Biochemist: Which surface of the target does this binder cover?

Structural biologist: A largely hydrophobic patch of helices and loops, bordered by charged side chains, on a Ham1 family protein from Babesia. The binder is a helical minibinder of 67 residues.

Biochemist: Here is the target, which may be one domain of the protein: MEKIRINFCSSNKHKYREVAAILGDQFDLIHRPVEVPEIQGEAREILMRKLADAYAVVKEPCIVEDVSLCFNAFNGLPGPYIKDFLTKMGSNALYKALENFKDKTASAICTIGYADENVIEIFQGIVKGKIVEPREKEAFGWDGIFEVEGTGKTYNEMGEEEKNKVSHRFHAVNKLKKYLMELHKK

And here is the starting binder: QVKISARDRRLHRKYLRRILALAEAVARTSDSDPRANRRDVREFVRALREFGEFLNTSPSFAALKEQ

Computed backbone of the complex, before any changes:
């Protein structure tokens, strides 16, 4: 059976690697580092504009991915701006800004937009947890400060294999995978 | 479809720019000046709170969250 070919429109190689690992070998995930303008707005609006821009460029089946990290004490912020926050301050300083709040609860949200010539579909995965002091020196992005509810482990402490079975990205991509497998069934 | 008004987009941009400038200040003082860092963190958290209230109460952005 031929592999399902999908363009992953992102400049982020770490996201590409995780999405490819979750999709598995039935898919040919092509990394397309598409540059989109900086967009400010609500998470769904940001994703939809990114998807439209990406599809206009590649004109083939494609996906885009956005991530939010939402602190309940900050009324859902950083939210969809988490990349901008990390670029300016890093995860250690971001944890310290929350350090003196009683409510450390947070949600990690992955939203995948899929487009082809016929349809646009949205898939979302949400994981609850809390923000903790990083316990290890090196971590990708905010993986060192997000402890998954009920596990006692941050994403960084889980390692890639365990993370890819429980993460917000896993849940979103798994829904996409099921959709595409059904779409391509004979 | 909820449309974001031009006024609400302008306010959103203003809030976010201030927050990101304060985030940069927090990072700059985090290892070098503990007193300045505490001040910068306090201002950063205040700006986050104000932006959160804006997102929850603005006609445009509050409506988007209900979808």
């Amino acid at each position: 059976m031929e592999k399902i070919r999908i363009n992953f429109c992102s400049s982020n190689k770490h996201k590409y690697r995780e999405v490819a690992a979750i999709l598995g070998d039935q898919f040919d995930l092509i990394h397309r580092p598409v540059e989109v303008p900086e967009i400010q707005g609500e998470a769904r609006e940001i994703l939809m504009r990114k998807l439209a821009d990406a599809y206009a460029v590649v004109k083939e089946p494609c996906i885009v991915e956005d991530v939010s990290l939402c602190f309940n004490a900050f009324n859902g912020l950083p939210g969809p701006y988490i990349k901008d926050f990390l670029t300016k301050m890093g995860s250690n300083a971001l944890y310290k800004a929350l350090e003196n709040f009683k409510d450390k609860t947070a949600s990690a949200i992955c939203t995948i937009g899929y487009a082809d010539e016929n349809v646009i579909e949205i898939f979302q995965g949400i994981v609850k947890g809390k923000i903790v002091e990083p316990r290890e020196k090196e971590a990708f992005g905010w993986d060192g400060i997000f402890e998954v509810e009920g596990t006692g482990k941050t994403y960084n402490e889980m390692g890639e294999e365990e993370k890819n079975k429980v993460s917000h990205r896993f849940h979103a991509v798994n829904k996409l995978k099921k959709y595409l497998m059904e779409l391509h069934k004979k | 479809q909820v449309k974001i008004s031009a006024r609400d987009r302008r306010l959103h941009r203003k809030y976010l720019r201030r927050i990101l400038a304060l985030a940069e200040a927090v990072a700059r003082t985090s290892d070098s000046d503990p007193r300045a860092n505490r001040r910068d963190v306090r201002e950063f958290v205040r700006a986050l709170r104000e932006f959160g209230e804006f997102l929850n109460t603005s006609p445009s952005f509050a409506a988007l969250k209900e979808q």

What is the evidence on each design?

Structural biologist: Structures and binding changes alike come from a computer model's view of each variant's interface, not from measurement. Each design is built on the best so far, the incumbent, and compared with it.

Biochemist: What happens with F44L and V45L together, in the binder's second helix?

Structural biologist: Predicted affinity falls sharply. In the starting design, Phe44 rests against the target's Phe85, Met89 and Ala97, and Val45 against its Phe74 and Phe101. With both leucines, the binder cannot be placed reliably. Losing the broad aromatic ring may matter, but this design cannot separate the two substitutions.

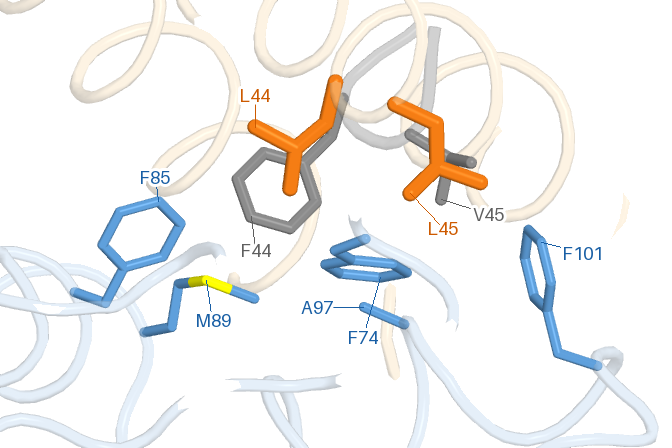
F44L and V45L near target Phe74, Phe85, Met89, Ala97 and Phe101, with old side chains gray, new ones orange and target residues blue. The close-ups each come from a single predicted structure, whose polar contacts are dashed; the text follows the consensus of the predictions, so the two can differ.

Biochemist: What about I19V, in the first helix?

Structural biologist: That design is predicted to bind far better and becomes the incumbent. Isoleucine and valine both lie against the target's Phe85, so the contacts don't explain the gain. Perhaps valine, one carbon smaller, fits more comfortably beside the ring.

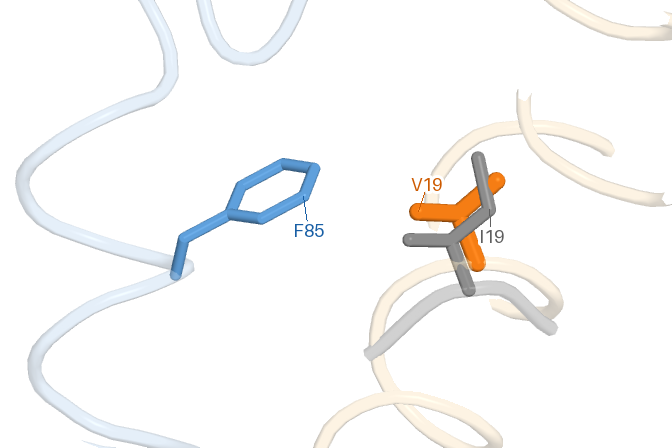
I19V beside the target's Phe85.

Biochemist: And R17E with A25R, on the same helix?

Structural biologist: The pair is predicted to be tolerated, with no real gain, and is not kept. Neither position holds a consistent contact with the target before or after. Elsewhere, binder Val41 loses target Ala97 and binder Val45 loses target Phe74, apparently at little cost.

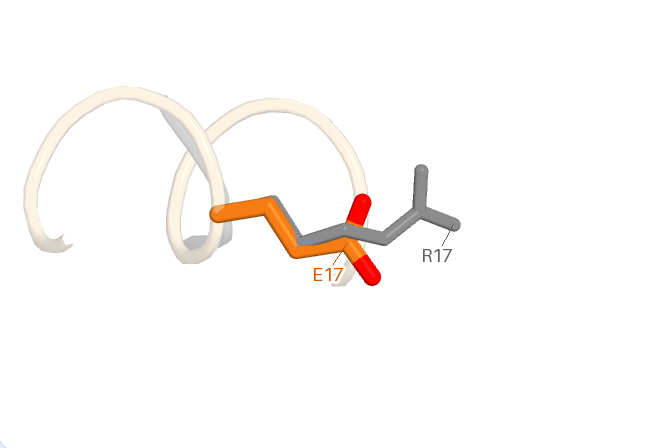
R17E, with no target residue near enough to show.

Biochemist: How does L20D fare?

Structural biologist: The modelled interface deteriorates severely. Leu20 reaches from the first helix to the target's Asp84, Phe85 and Lys88, whereas the aspartate design has no dependable bound arrangement. My inference is that it removes hydrophobic cover from Phe85 while bringing a negative charge close to Asp84.

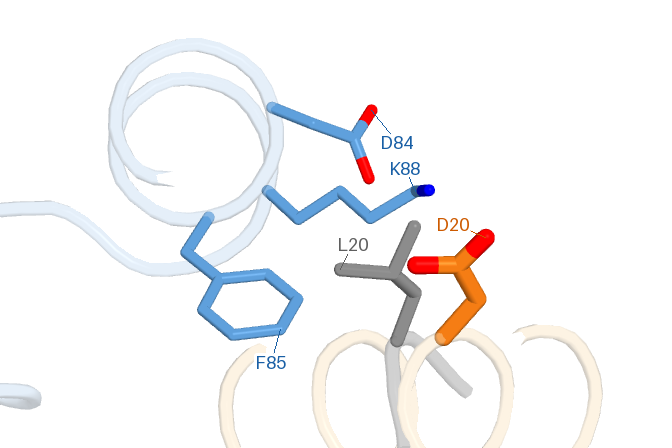
L20D among the target's Asp84, Phe85 and Lys88.

Biochemist: What does L16A do, one helical turn earlier?

Structural biologist: It is predicted to be very damaging. Leu16 nestles against the target's Gln40 and Tyr81, and with alanine the binder's position becomes uncertain. A lone methyl group probably cannot reach far enough to fill that space.

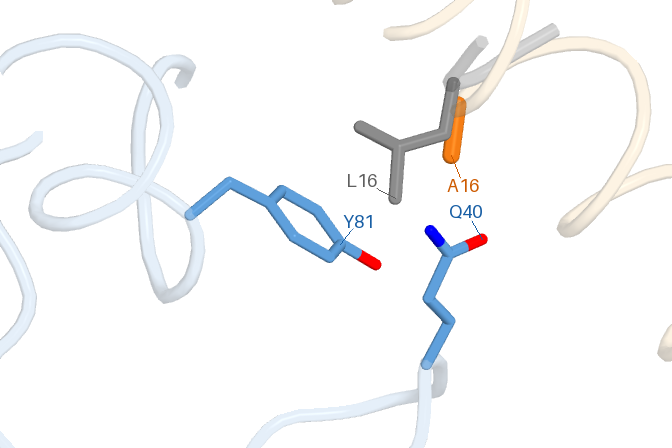
L16A with the target's Gln40 and Tyr81.

Biochemist: And the charge reversal E24R?

Structural biologist: Predicted affinity falls. Glu24, on the first helix, only grazes the target's Lys88 in the incumbent. Arginine puts a positive charge near that lysine, so repulsion is a plausible cause. Charges can influence each other even where side chains hardly meet.

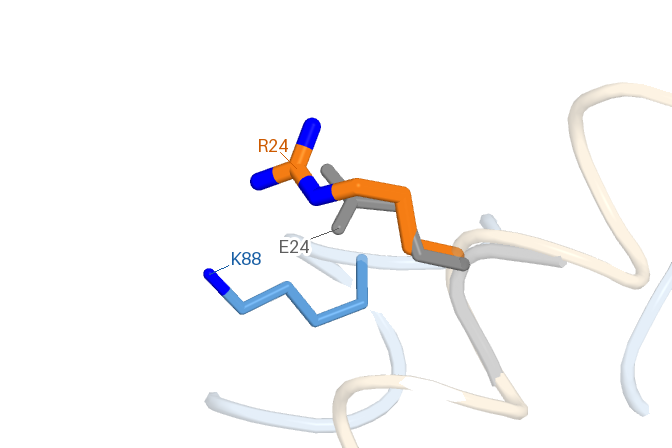
E24R next to the target's Lys88.

Biochemist: What comes of N37H, in the second helix?

Structural biologist: Predicted binding is about the same, and the incumbent stays. Neither asparagine nor histidine engages the target persistently, which fits that result. The contact between binder Val41 and target Ala97 drops out again without an evident penalty.

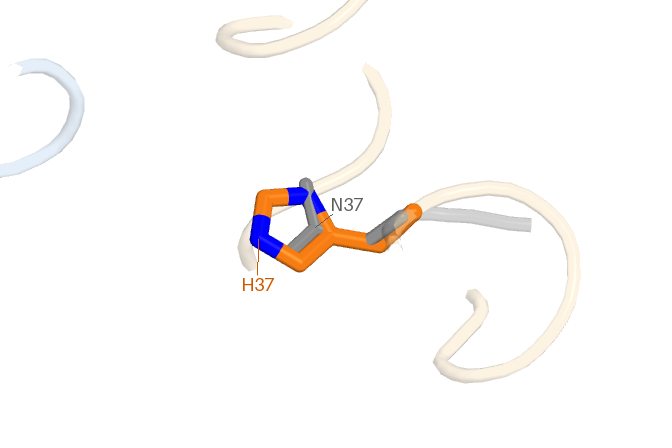
N37H, with no target residue within drawing range.

Biochemist: How about L16W?

Structural biologist: The design is predicted to bind much worse. Leucine's fit against target Gln40 and Tyr81 gives way to a complex too uncertain to interpret. Since alanine also does badly, I infer a site with a size preference, where alanine leaves a gap and tryptophan crowds its neighbours.

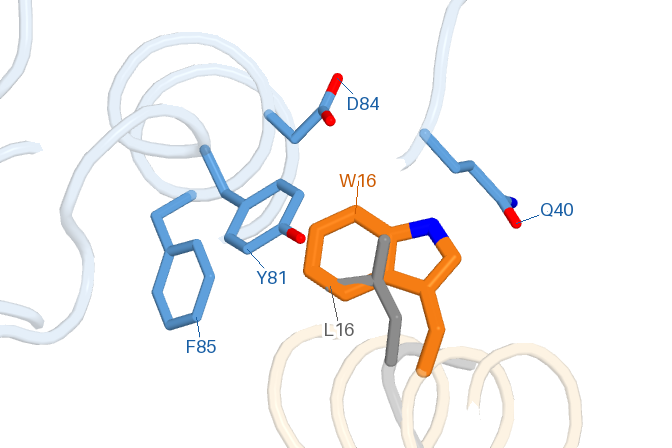
L16W amid the target's Gln40, Tyr81, Asp84 and Phe85.

Biochemist: What is the outcome for L48P, in the second helix?

Structural biologist: Predicted affinity falls steeply. Leu48 sits in a hydrophobic cluster formed by the target's Phe74, Leu77 and Phe85, and no convincing placement emerges with proline. Proline lacks both leucine's reach and the backbone amide hydrogen that a helix uses, so it may spoil the packing and the helix together.

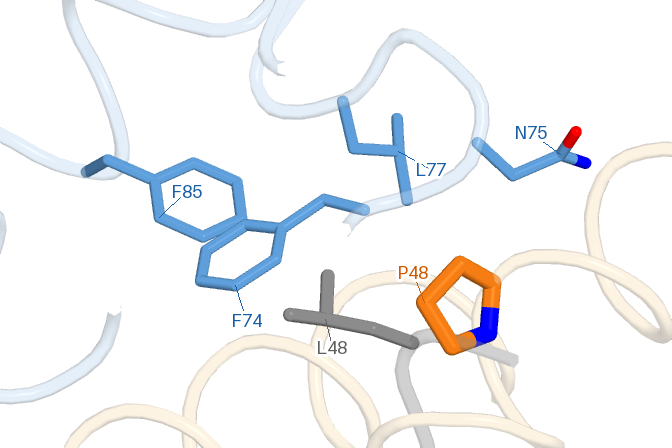
L48P by the target's Phe74, Asn75, Leu77 and Phe85.

Biochemist: And A23R, back in the first helix?

Structural biologist: That substitution is predicted to be highly damaging. Ala23 lies against the target's Met89, while the arginine design gives no trustworthy complex. Alanine probably lets the helix approach closely, leaving little room for a long, charged side chain.

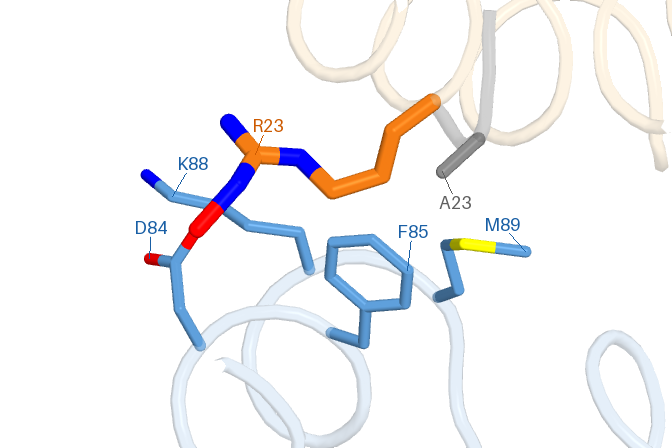
A23R near the target's Asp84, Phe85, Lys88 and Met89.

Biochemist: What does V41I do, in the second helix?

Structural biologist: The modelled interface improves, so the incumbent now carries I19V and V41I. Isoleucine keeps valine's contact with target Ala97. In addition, binder Val45 now reaches Ala97, and binder Leu55 meets target Leu77. The extra carbon may help this helix settle against the hydrophobic surface.

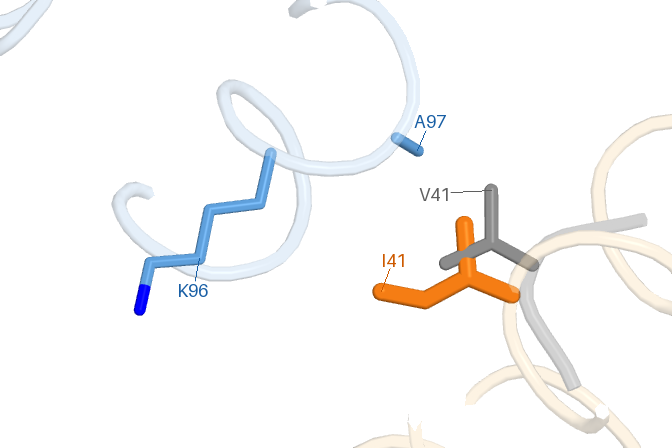
V41I beside the target's Lys96 and Ala97.

Biochemist: How does E24L compare with that incumbent?

Structural biologist: It is predicted to bind worse. In this incumbent, Glu24 both leans on the target's Lys88 and forms a salt bridge with it. Leucine keeps the packing but cannot pair with the charge, and the new contacts of binder Val45 and Leu55 disappear. Together with E24R, this suggests that a negative charge suits the position.

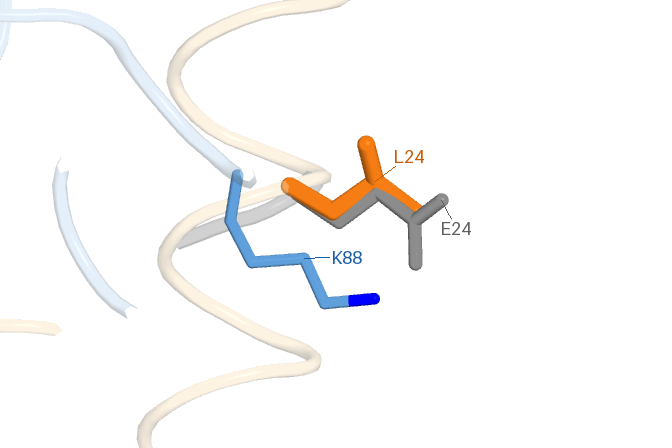
E24L alongside the target's Lys88.

Biochemist: What about L48Y?

Structural biologist: The modelled interface deteriorates greatly. Leucine fits among target Phe74, Leu77 and Phe85, but tyrosine leaves the binding geometry unresolved. Its ring may be too bulky, and its hydroxyl costly to bury. Like proline, it points to a preference for leucine's shape and nonpolar character.

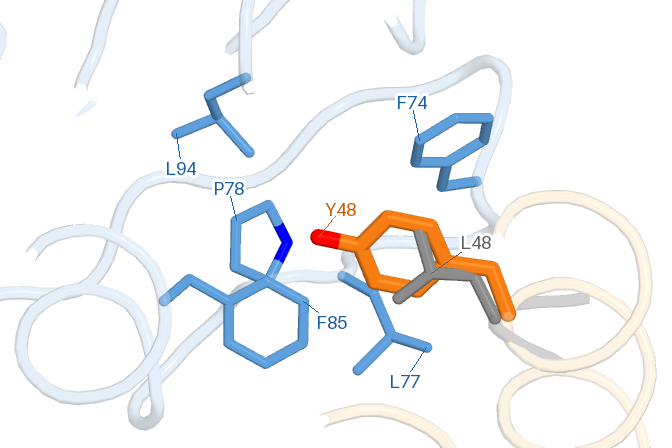
L48Y with the target's Phe74, Leu77, Pro78, Phe85 and Leu94.

Biochemist: And Q1L, at the binder's amino terminus, combined with V45L?

Structural biologist: Predicted affinity rises, and both substitutions join the incumbent. Position 1, in a loop, has no lasting target contact as either residue. Leu45 keeps valine's contacts with target Phe74 and Phe101 but gives up Ala97. Binder Arg49 also loses target Phe101, and binder Leu55 loses target Leu77, so the contacts don't explain the gain. Leucine may fit the two rings better, though neither substitution is tested alone.

Biochemist: Does that change how you read the earlier pairing of F44L and V45L?

Structural biologist: It shifts suspicion toward F44L, or toward that particular combination. The rest of the binder differs too, so this remains an inference.

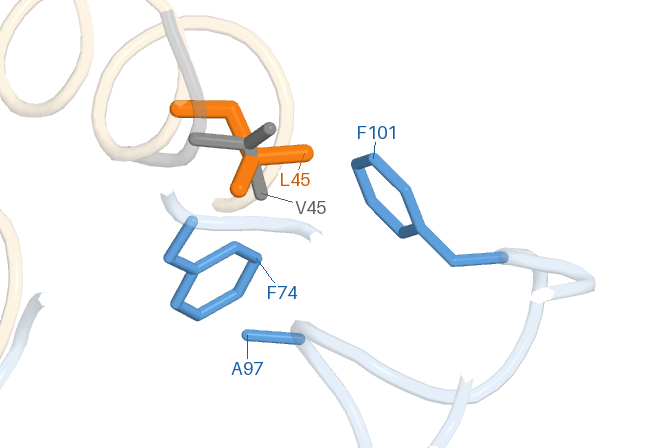
V45L near the target's Phe74, Ala97 and Phe101.

Biochemist: What happens with L55M, further along the second helix?

Structural biologist: The design is predicted to bind worse. Leu55 brushes the target's Leu77 and Tyr81, while methionine lightly touches its Glu42 and Tyr81. Such faint contacts explain little, although trading a hydrophobic neighbour for a charged one may be unfavourable.

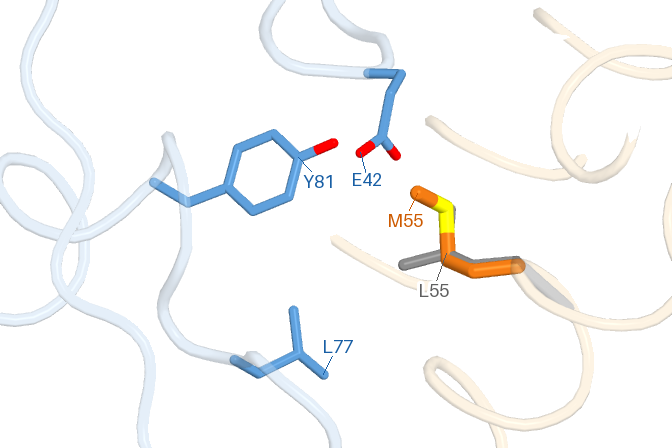
L55M with the target's Glu42, Leu77 and Tyr81.

Biochemist: And G52Q, in the same helix?

Structural biologist: Predicted affinity is essentially unchanged, so glycine stays. Gly52 scarcely reaches the target's Leu77, whereas glutamine lies against both Asn75 and Leu77. Meanwhile, binder Arg9 loses its hydrogen bond to the backbone of target Gln40. The gain and the loss may offset each other.

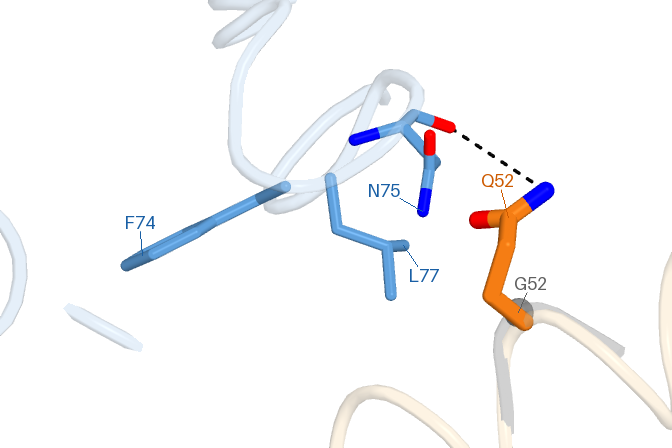
G52Q beside the target's Phe74, Asn75 and Leu77.

Biochemist: Which design is best overall?

Structural biologist: The one carrying Q1L, I19V, V41I and V45L. It is predicted to bind far better than the start, and its interface is modelled with confidence. Its sequence is: LVKISARDRRLHRKYLRRVLALAEAVARTSDSDPRANRRDIREFLRALREFGEFLNTSPSFAALKEQ

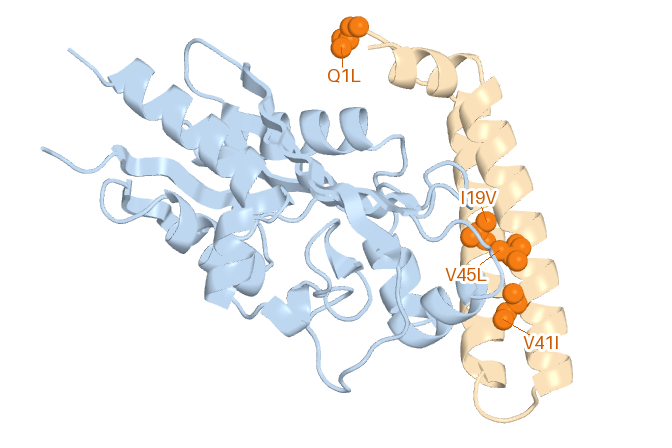
The whole final complex, with the target pale blue, the binder pale orange, and the side chains from Q1L, I19V, V41I and V45L as orange spheres.

Biochemist: So what does this target want from a binder?

Structural biologist: The predictions favor closely fitted hydrophobic side chains on two helices. On the first, that means leucine at 16 against target Tyr81, valine at 19 and leucine at 20 against target Phe85, and a small residue such as alanine at 23 against target Met89. On the second, it means isoleucine at 41 against target Ala97 and leucine at 48 among target Phe74, Leu77 and Phe85. The binder's aromatic Phe44 and aliphatic Leu45 complete that face, though the evidence for them comes only from paired substitutions.

At the rim, the predictions favor glutamate at binder position 24, near target Lys88. Binder Arg9 forms a salt bridge with target Glu45, binder His12 hydrogen-bonds to target Tyr81, and binder Phe51 covers target Leu77 and Tyr81, but no substitution tests those positions.

The things to avoid are charge at binder positions 20 and 23, a much smaller or larger side chain at 16, proline or tyrosine at 48, methionine at 55, and loss of the negative charge at 24. Designs altered only away from the interface barely shift predicted binding. Every predicted gain includes a one-carbon adjustment to a hydrophobic side chain that already touches the target.